# Reading an antibody interface on a MarR-type protein

The surface this antibody Fv covers on its target, an HTH marR-type domain-containing protein, spans helices, loops and a short stretch of strand. Acidic side chains and arginines lie among leucines, glycines and a tryptophan.

Target sequence: MLEPRQLNETDREILEFMARDGGRVTPSWVAEETDNKRAYVSQRLKRLKEHAHIEQPHRGLWVLVDDPREADDE

Starting Fv: VH: QVQLQQSGAELARPGASVKLSCKATGYTFTRYPIQWVKQRPGQGMEWIGAILPRSGSTRYTQKFKGKATLTADKSSSTAFMQLRSLASEDSAVYYCARVTYLYRRAGTDYWGQGTTLTVSS VL: QAVVTQESALTTSPGETVTLTCRSSTGAVDVFNYVNWVQEKPDHLFTGLIGGTSNRLPGVPARFSGSLIGDKAALTITGAQTEDEAIYFCALTYRGLTVFGGGTKLTVL

Predicted starting complex, target first:
């Protein structure tokens, strides 16, 4: 599990879009709405999955499981 | 245990503004979006928009941009919807509902009881 | 904007299986969007049933299931009960914007 301090700005943008938009994103959707390259978004999504924060149920589709941001605020 | 408590019925005149509230209890307010829905008799349900209280980030259906403004107060665990420039078509029951994405269950799990708004002279 | 279409009314009997559908004007309901199903009972009592197209929310009876059938989302009630008489709304979400269907009035006789 990642701690909030281990998240970079792109990680936080991805998680924000997922949390706002019902837990689902594609790398293309993030790239269209932010100043991030699609390939870099894909790299960050893979890292979030490796730490069990998101899942990839379908090629190109990522879903939020456990948002690591502000976990200590609870 | 999760509860969304909405403010009481509102009477308003055309041209006025109203601010409706939705107080959340029984869960961590900042982690779940609150969406707002309008229901008029015979016209079904209209999704107005949603807010993520953690950041204040919002989404709106185009029809409600400029009409509705969603805000959230983290300290009171309360979401608000302001409706401006009221007209008779704004008379409806308005609901808040919690959005969840946990365990791939994206959707609305808990609903407020509704607030009736009547716009008349 | 998408139009989400549901049957306006369906009638079933206790013990029968009934399927409600939810169709989008903008294309197939697929894995890149999601549908949730909500039950409205008298006095504006709304209860979430299905999220993420196919996942029962906590506390929802097992007779309710969500699925994709062809290009539509479906809510199936296996072994309908008289208390299932209600209005059922689907809501389709794509990239954070949600559209409700018109609702299906289910009558259980």
């Amino acid at each position: 599990m990642l701690e909030p301090r281990q998240l970079n700005e792109t990680d936080r943008e991805i998680l924000e879009f997922m949390a706002r938009d019902g837990g689902r994103v594609t790398p293309s959707w993030v790239a269209e709405e932010t100043d991030n390259k699609r390939a870099y978004v894909s790299q960050r999504l893979k890292r979030l999955k490796e730490h069990a924060h998101i899942e990839q149920p379908h090629r190109g589709l990522w879903v939020l499981v456990d948002d690591p941001r502000e976990a200590d605020d609870e | 245990q999760v509860q969304l408590q909405q403010s009481g019925a509102e009477l308003a005149r055309p041209g006025a503004s109203v601010k409706l509230s939705c107080k959340a209890t029984g869960y961590t307010f900042t982690r779940y979006p609150i969406q707002w829905v309008k229901q008029r008799p015979g016209q079904g349900m209209e999704w107005i928009g949603a807010i993520l209280p953690r950041s204040g980030s919002t989404r709106y259906t185009q029809k409600f941009k400029g009409k509705a403004t969603l805000t959230a107060d983290k300290s009171s665990s309360t979401a608000f919807m302001q409706l401006r420039s009221l007209a008779s078509e704004d008379s409806a029951v308005y609901y808040c509902a919690r959005v969840t994405y946990l365990y791939r269950r994206a959707g609305t799990d808990y609903w407020g009881q509704g607030t009736t708004l009547t716009v008349s002279s | 904007q998408a139009v989400v279409t549901q049957e306006s009314a369906l009638t079933t009997s206790p013990g029968e299986t009934v399927t409600l559908t939810c169709r989008s004007s903008t294309g197939a309901v697929d894995v890149f969007n999601y549908v949730n199903w909500v039950q409205e009972k008298p006095d504006h009592l709304f209860t979430g049933l299905i999220g993420g197209t196919s996942n029962r929310l906590p506390g929802v009876p097992a007779r309710f299931s969500g699925s994709l059938i062809g290009d539509k989302a479906a809510l199936t009630i296996t072994g309908a009960q008289t208390e299932d008489e209600a209005i059922y709304f689907c809501a389709l979400t794509y990239r954070g914007l949600t559209v409700f269907g018109g609702g299906t009035k289910l009558t259980v006789l």

All structures and binding outcomes here are computed, not measured. Binder residues are labelled VH or VL, and numbering runs sequentially along each chain. Each trial is compared with the template, the best design so far.

## The VH loops and the surface around target Ala19 and Glu70

Trial 1 combines VH Thr28Pro + Pro33Arg + Ser57Thr. In CDR-H1, Thr28 has no steady target contact and Pro33 grazes target Ala19; in CDR-H2, Ser57 brushes target Glu16 and Arg20. With these substitutions, predicted affinity falls sharply. The variant cannot be placed reliably on the target, so its contacts are unknown. A long, positive side chain near target Arg20 may be unwelcome, but no single substitution can be blamed.

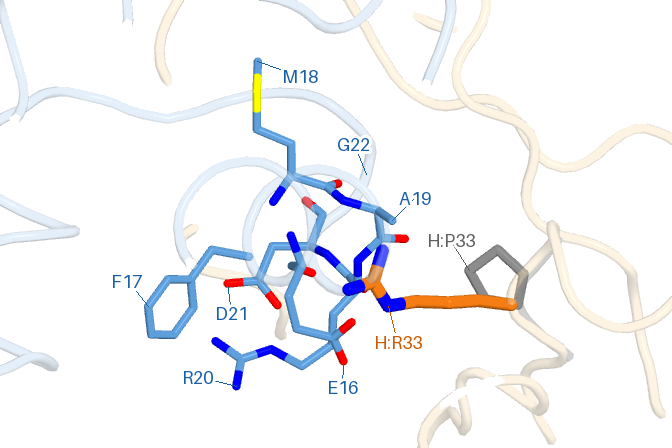
VH Pro33Arg is laid onto the starting pose near target Ala19 and Arg20, with the old side chain gray, the new one orange and target residues blue. Here and below, any dashes link polar atoms that lie close in one sampled model; the text goes by what most predictions agree on, which may be fewer bonds.

Trial 2 makes VH Pro33Leu + Leu102Arg + Thr108Asp. VH Pro33 grazes target Ala19, while in CDR-H3, Leu102 just reaches target Val65 and Thr108 has no steady partner. The predicted outcome is an improvement, and this variant becomes the template. VH Leu33 rests against target Arg20, and VH Arg102 lies on target Leu64 and forms a salt bridge with Glu70. VH Asp108 makes no steady contact. Elsewhere, VH Thr30 and Arg31 gain bonds to target Asp73. Closer packing and new charge pairing plausibly help, though the credit belongs to the set.

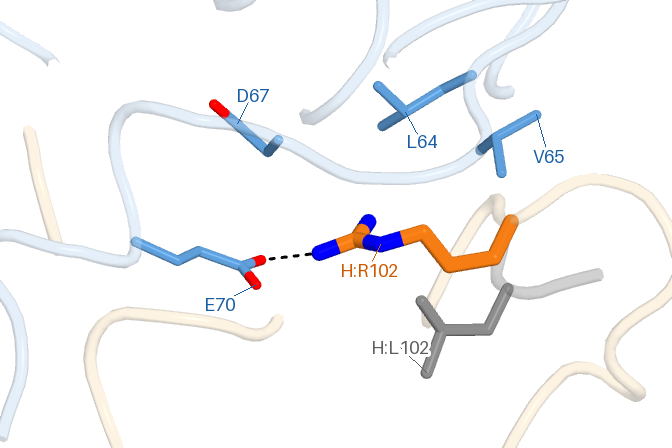
VH Leu102Arg is shown with target Leu64, Val65, Asp67 and Glu70.

Trial 3, VH Arg102His, replaces the arginine that now meets target Leu64 and Glu70. With histidine in place, the target is predicted to be engaged about as well as by the template, which is retained. Histidine still lies against Leu64 and hydrogen-bonds to Glu70, while VH Arg31 picks up a salt bridge to that glutamate. A polar partner may suffice here, at least when a neighbor supplies the charge.

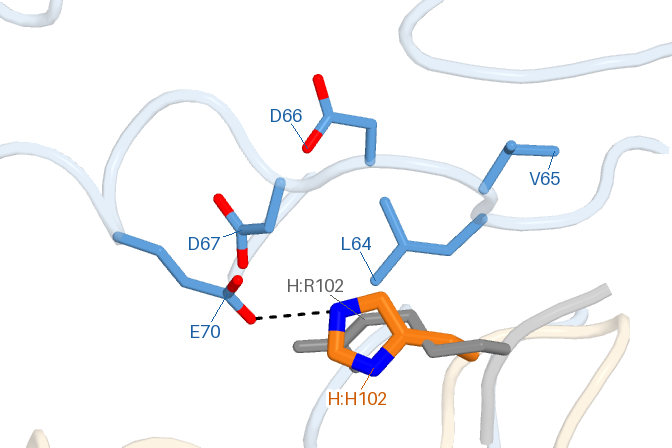
VH Arg102His appears beside target Leu64, Val65 and Glu70.

Trial 4 is VH Leu33Tyr, where the leucine leans on target Arg20. The substitution greatly reduces predicted affinity. Tyrosine touches target Ala19 and Arg20 and hydrogen-bonds to the Arg20 backbone, but VH Leu52 loses target Ala19, VH Tyr101 loses Arg20, and VH Arg54 loses its bond to the Arg69 backbone. The bulky ring probably makes its contacts at its neighbors' expense.

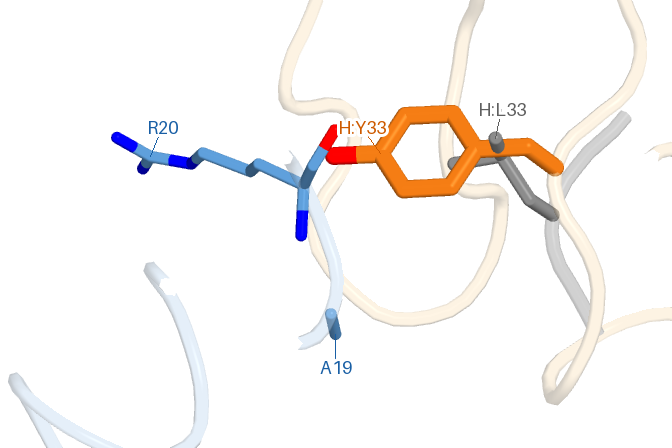
VH Leu33Tyr is drawn with target Ala19 and Arg20.

Trial 5, VH Leu52Lys, alters a CDR-H2 residue that sits against target Ala19. With this change, affinity is expected to decrease. Lysine keeps that contact and reaches target Glu16, but forms no salt bridge and brings its charge close to target Arg69. Repulsion, together with the cost of taking a charge out of water, could explain the loss.

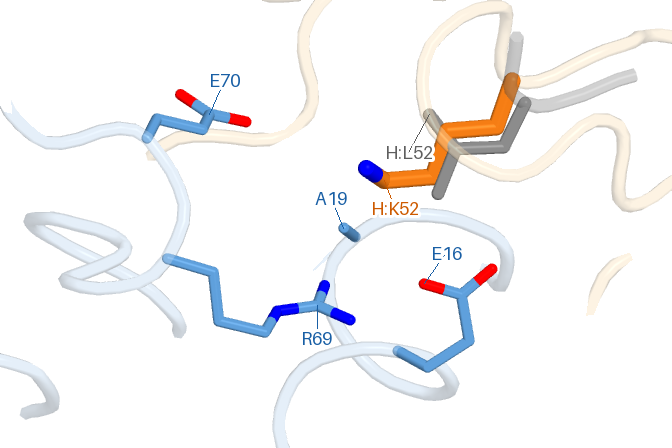
VH Leu52Lys is shown among target Glu16, Ala19, Arg69 and Glu70.

Trial 6 introduces VH Arg54Thr in the same loop. The arginine lies along target Arg69 despite their like charges, hydrogen-bonds to its backbone and pairs with target Asp73. The computed outcome is a decline in binding. Threonine makes no steady contact, probably because it is too short to reach these partners and has no charge to offer the aspartate.

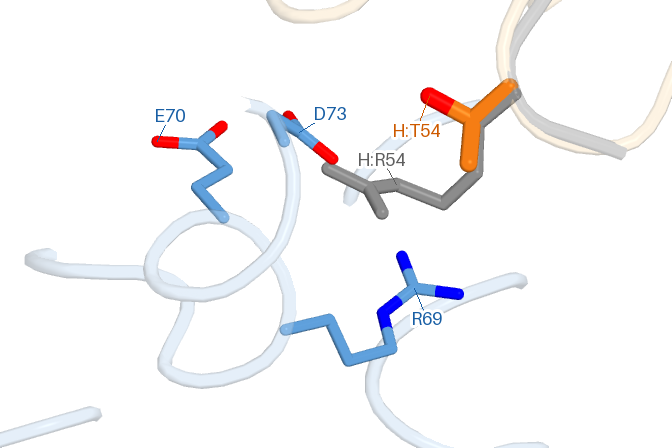
VH Arg54Thr appears with target Arg69, Glu70 and Asp73.

## CDR-L3 and the neighboring VH loops

Trial 7 is VL Gly96Arg, at a CDR-L3 glycine whose backbone hydrogen-bonds to the backbone of target Asp21. With arginine in place, modelled binding is far worse than the template's. No reliable bound arrangement emerges, so contacts cannot explain the result. Glycine may permit a backbone shape or a close approach that arginine cannot.

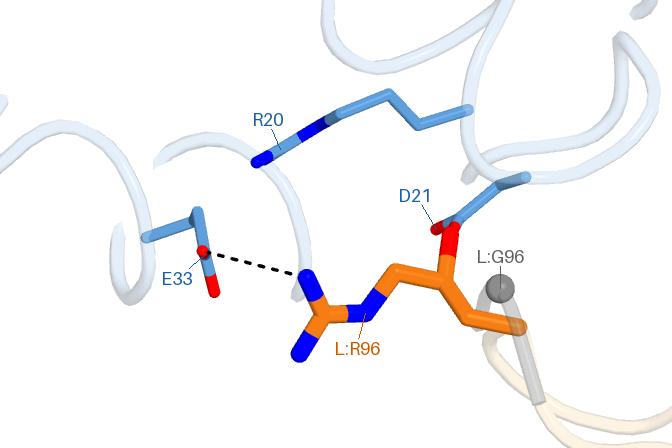
VL Gly96Arg is shown with target Arg20, Asp21 and Glu33.

Trial 8 combines VH Ser57Asp + VH Arg102Ser + VL Arg95Lys. In the template, VH Ser57 hydrogen-bonds to target Arg20, VH Arg102 meets Leu64 and Glu70, and VL Arg95 rests on target Trp29 while pairing with Glu32 and Glu33. Together the substitutions greatly reduce predicted affinity. VH Asp57 gains a salt bridge to target Arg20 but sits near the like-charged Glu16. VH Ser102 bonds only to the target Val65 backbone, and VL Lys95 merely brushes target Asp21. Lost pairing with the glutamates is a likely cause, though the effects are entangled.

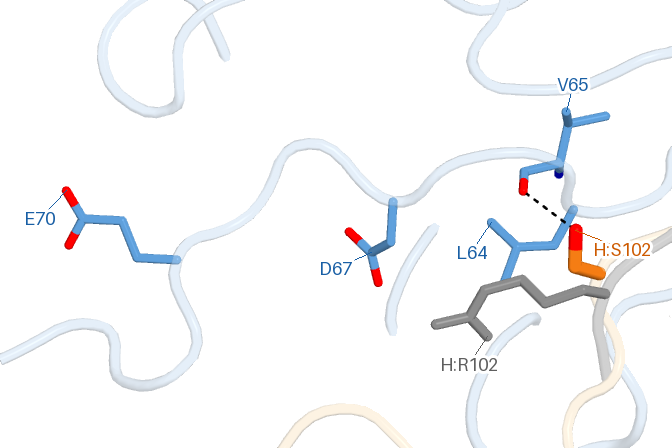
VH Arg102Ser is drawn beside target Leu64, Val65, Asp67 and Glu70.

Trial 9, VL Arg95Trp, changes only the arginine that meets target Trp29, Glu32 and Glu33. With this substitution, affinity is expected to drop steeply. The new ring still contacts Trp29, but the salt bridges disappear and some VH contacts are lost too. Aromatic packing seems unable to replace the charge pairing.

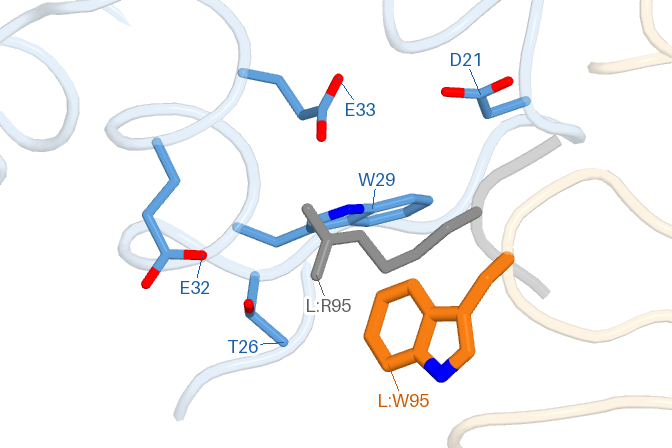
VL Arg95Trp is shown with target Trp29, Glu32 and Glu33.

Trial 10, VL Arg95Asn, offers those same target residues a small, neutral amide. The predicted outcome is a large decline. Asparagine keeps the Trp29 contact and loses the salt bridges, with no contacts changing elsewhere. Lysine, tryptophan and asparagine all fail to pair with these glutamates, suggesting that arginine's reach and broad guanidinium group matter along with its charge.

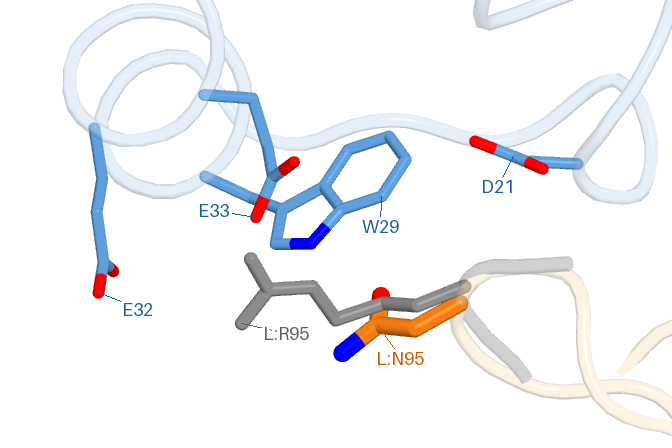
VL Arg95Asn appears with target Asp21, Trp29, Glu32 and Glu33.

## In and around the VH contact surface

Trial 11 is VH Thr100Asp, at a CDR-H3 position with no steady target contact. With aspartate in place, the target is predicted to be engaged better, and the variant becomes the template. Aspartate has no steady partner either, but other contacts shift: VH Arg31 gains a salt bridge to target Glu70, and VH Tyr101 trades target Arg20 and Asp21 for Ala19. The effect may be indirect, perhaps through loop shape; the contacts do not settle it.

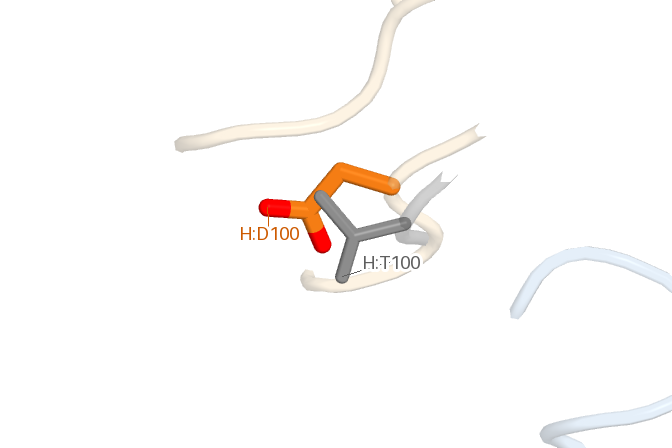
VH Thr100Asp is shown alone, with no target residue close enough to draw.

Trial 12, VH Arg31Gln, replaces a CDR-H1 arginine that pairs with target Glu70 and Asp73. The substitution is roughly neutral for predicted affinity and is not carried forward. Glutamine stays against Glu70 and hydrogen-bonds to Asp73. Charge may be dispensable here because VH Arg102 and Arg54 already pair with those acids.

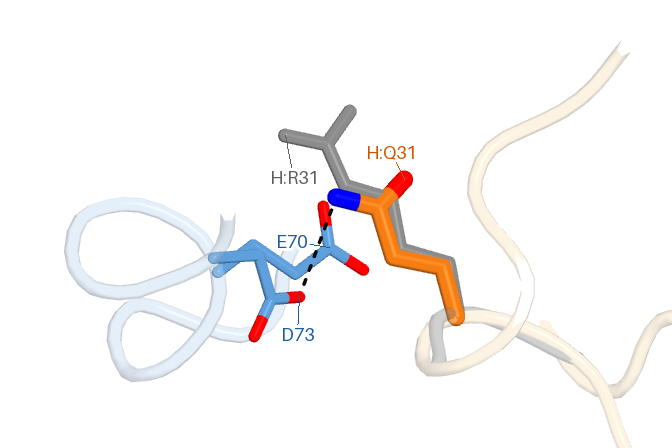
VH Arg31Gln is drawn with target Glu70 and Asp73.

Trial 13 makes VH Ser55Arg, where the CDR-H2 serine hydrogen-bonds to target Glu16. With this change, affinity is expected to stay about level, so the template stands. Arginine lies against Glu16 and reaches target Glu9 for a salt bridge, but also approaches target Arg12 and Arg69. Attraction and repulsion may roughly cancel.

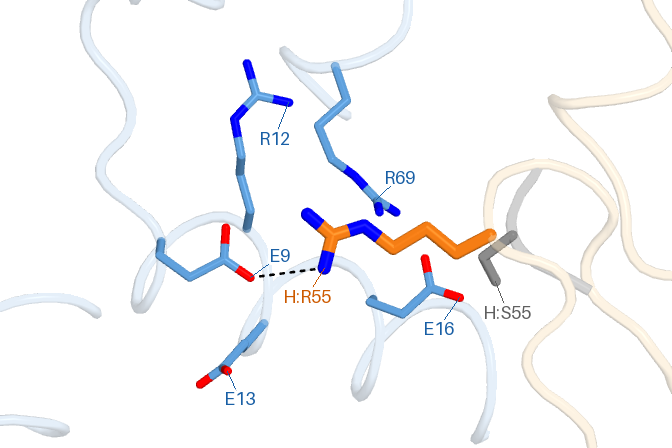
VH Ser55Arg appears among target Glu9, Arg12, Glu16 and Arg69.

## Aromatic and aliphatic contacts in CDR-H3 and VL

Trial 14 combines VH Tyr101Phe + VL Val31Leu + VL Tyr94Asn. VH Tyr101 covers target Ala19, Gly22 and Leu64. VL Val31, in CDR-L1, touches target His58 and Leu61 and bonds through its backbone to Arg24, while VL Tyr94, in CDR-L3, rests on target Trp29. The computed outcome is a decline. VH Phe101 keeps the tyrosine's contacts, but VL Leu31 retains only target His58, and VL Asn94 has no steady partner. The VL losses are the likelier cause, although neither substitution is tested alone.

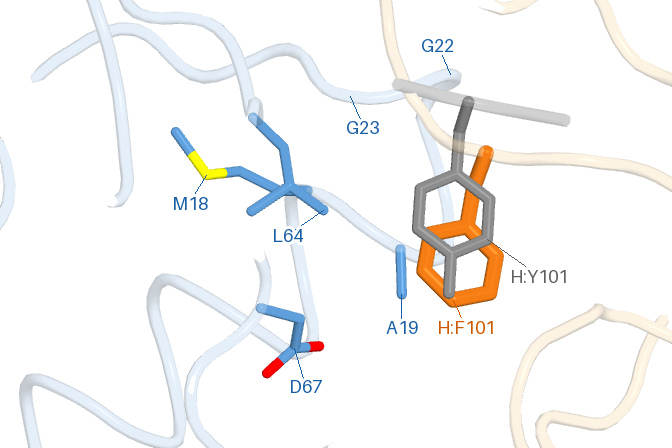
VH Tyr101Phe is shown with target Ala19, Gly22, Gly23 and Leu64.

Trial 15, VL Phe32Val, shrinks a CDR-L1 side chain that lies against target Thr26, Trp29 and Leu61. With valine in place, modelled binding about matches that of the template, which is kept. Valine only skims those residues, while VL Tyr34 gains a hydrogen bond to the target Gly22 backbone. That bond may compensate, or the ring may contribute less than its contacts suggest.

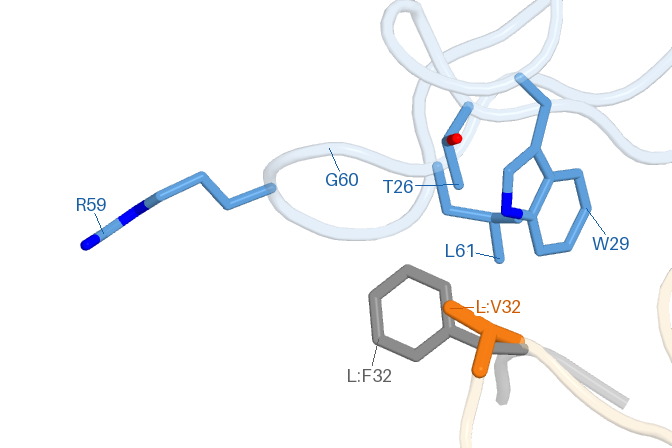
VL Phe32Val is drawn beside target Thr26, Trp29 and Leu61.

## The interface as a whole

The best design comes from trial 11 and carries VH Pro33Leu + Thr100Asp + Leu102Arg + Thr108Asp. Its interface is modelled with confidence, and its predicted binding is far better than the starting Fv's.

Final Fv: VH: QVQLQQSGAELARPGASVKLSCKATGYTFTRYLIQWVKQRPGQGMEWIGAILPRSGSTRYTQKFKGKATLTADKSSSTAFMQLRSLASEDSAVYYCARVDYRYRRAGDDYWGQGTTLTVSS VL: QAVVTQESALTTSPGETVTLTCRSSTGAVDVFNYVNWVQEKPDHLFTGLIGGTSNRLPGVPARFSGSLIGDKAALTITGAQTEDEAIYFCALTYRGLTVFGGGTKLTVL

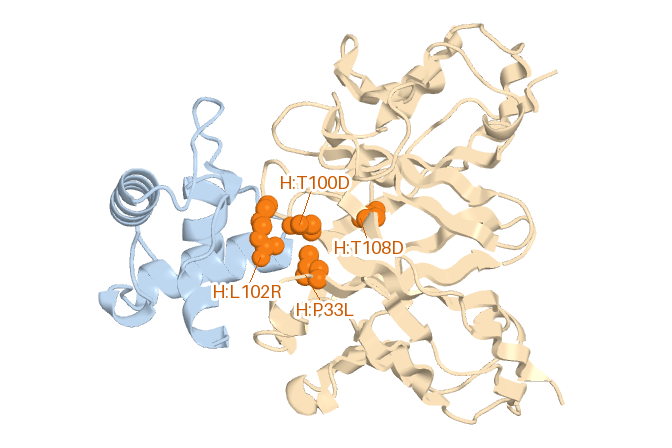
The final complex shows the target in pale blue and the binder in pale orange, with side chains that differ from the start as orange spheres.

The predictions favor a binder that reaches the target's acidic side chains with well-placed arginines. The clearest cases are VL Arg95, at target Trp29 and Glu32, and VH Arg54, at target Arg69 and Asp73. Around target Glu70, hydrogen bonding can apparently stand in for charge: VH 102 accepts arginine or histidine, and VH 31 arginine or glutamine.

Near target Ala19 and Arg20, the predictions favor moderate, nonpolar side chains, with leucine at VH 33 and 52, and nearby they favor glycine at VL 96. Aspartate is preferred to threonine at VH 100 despite having no steady target contact. On weaker evidence, they favor keeping an aromatic ring at VH 101, valine at VL 31 and tyrosine at VL 94, whereas VH 55 and VL 32 tolerate the replacements tried.

The changes to avoid, by these predictions, are bulk at VH 33 or VL 96, positive charge at VH 52 beside target Arg69, and loss of the arginine at VH 54 or VL 95.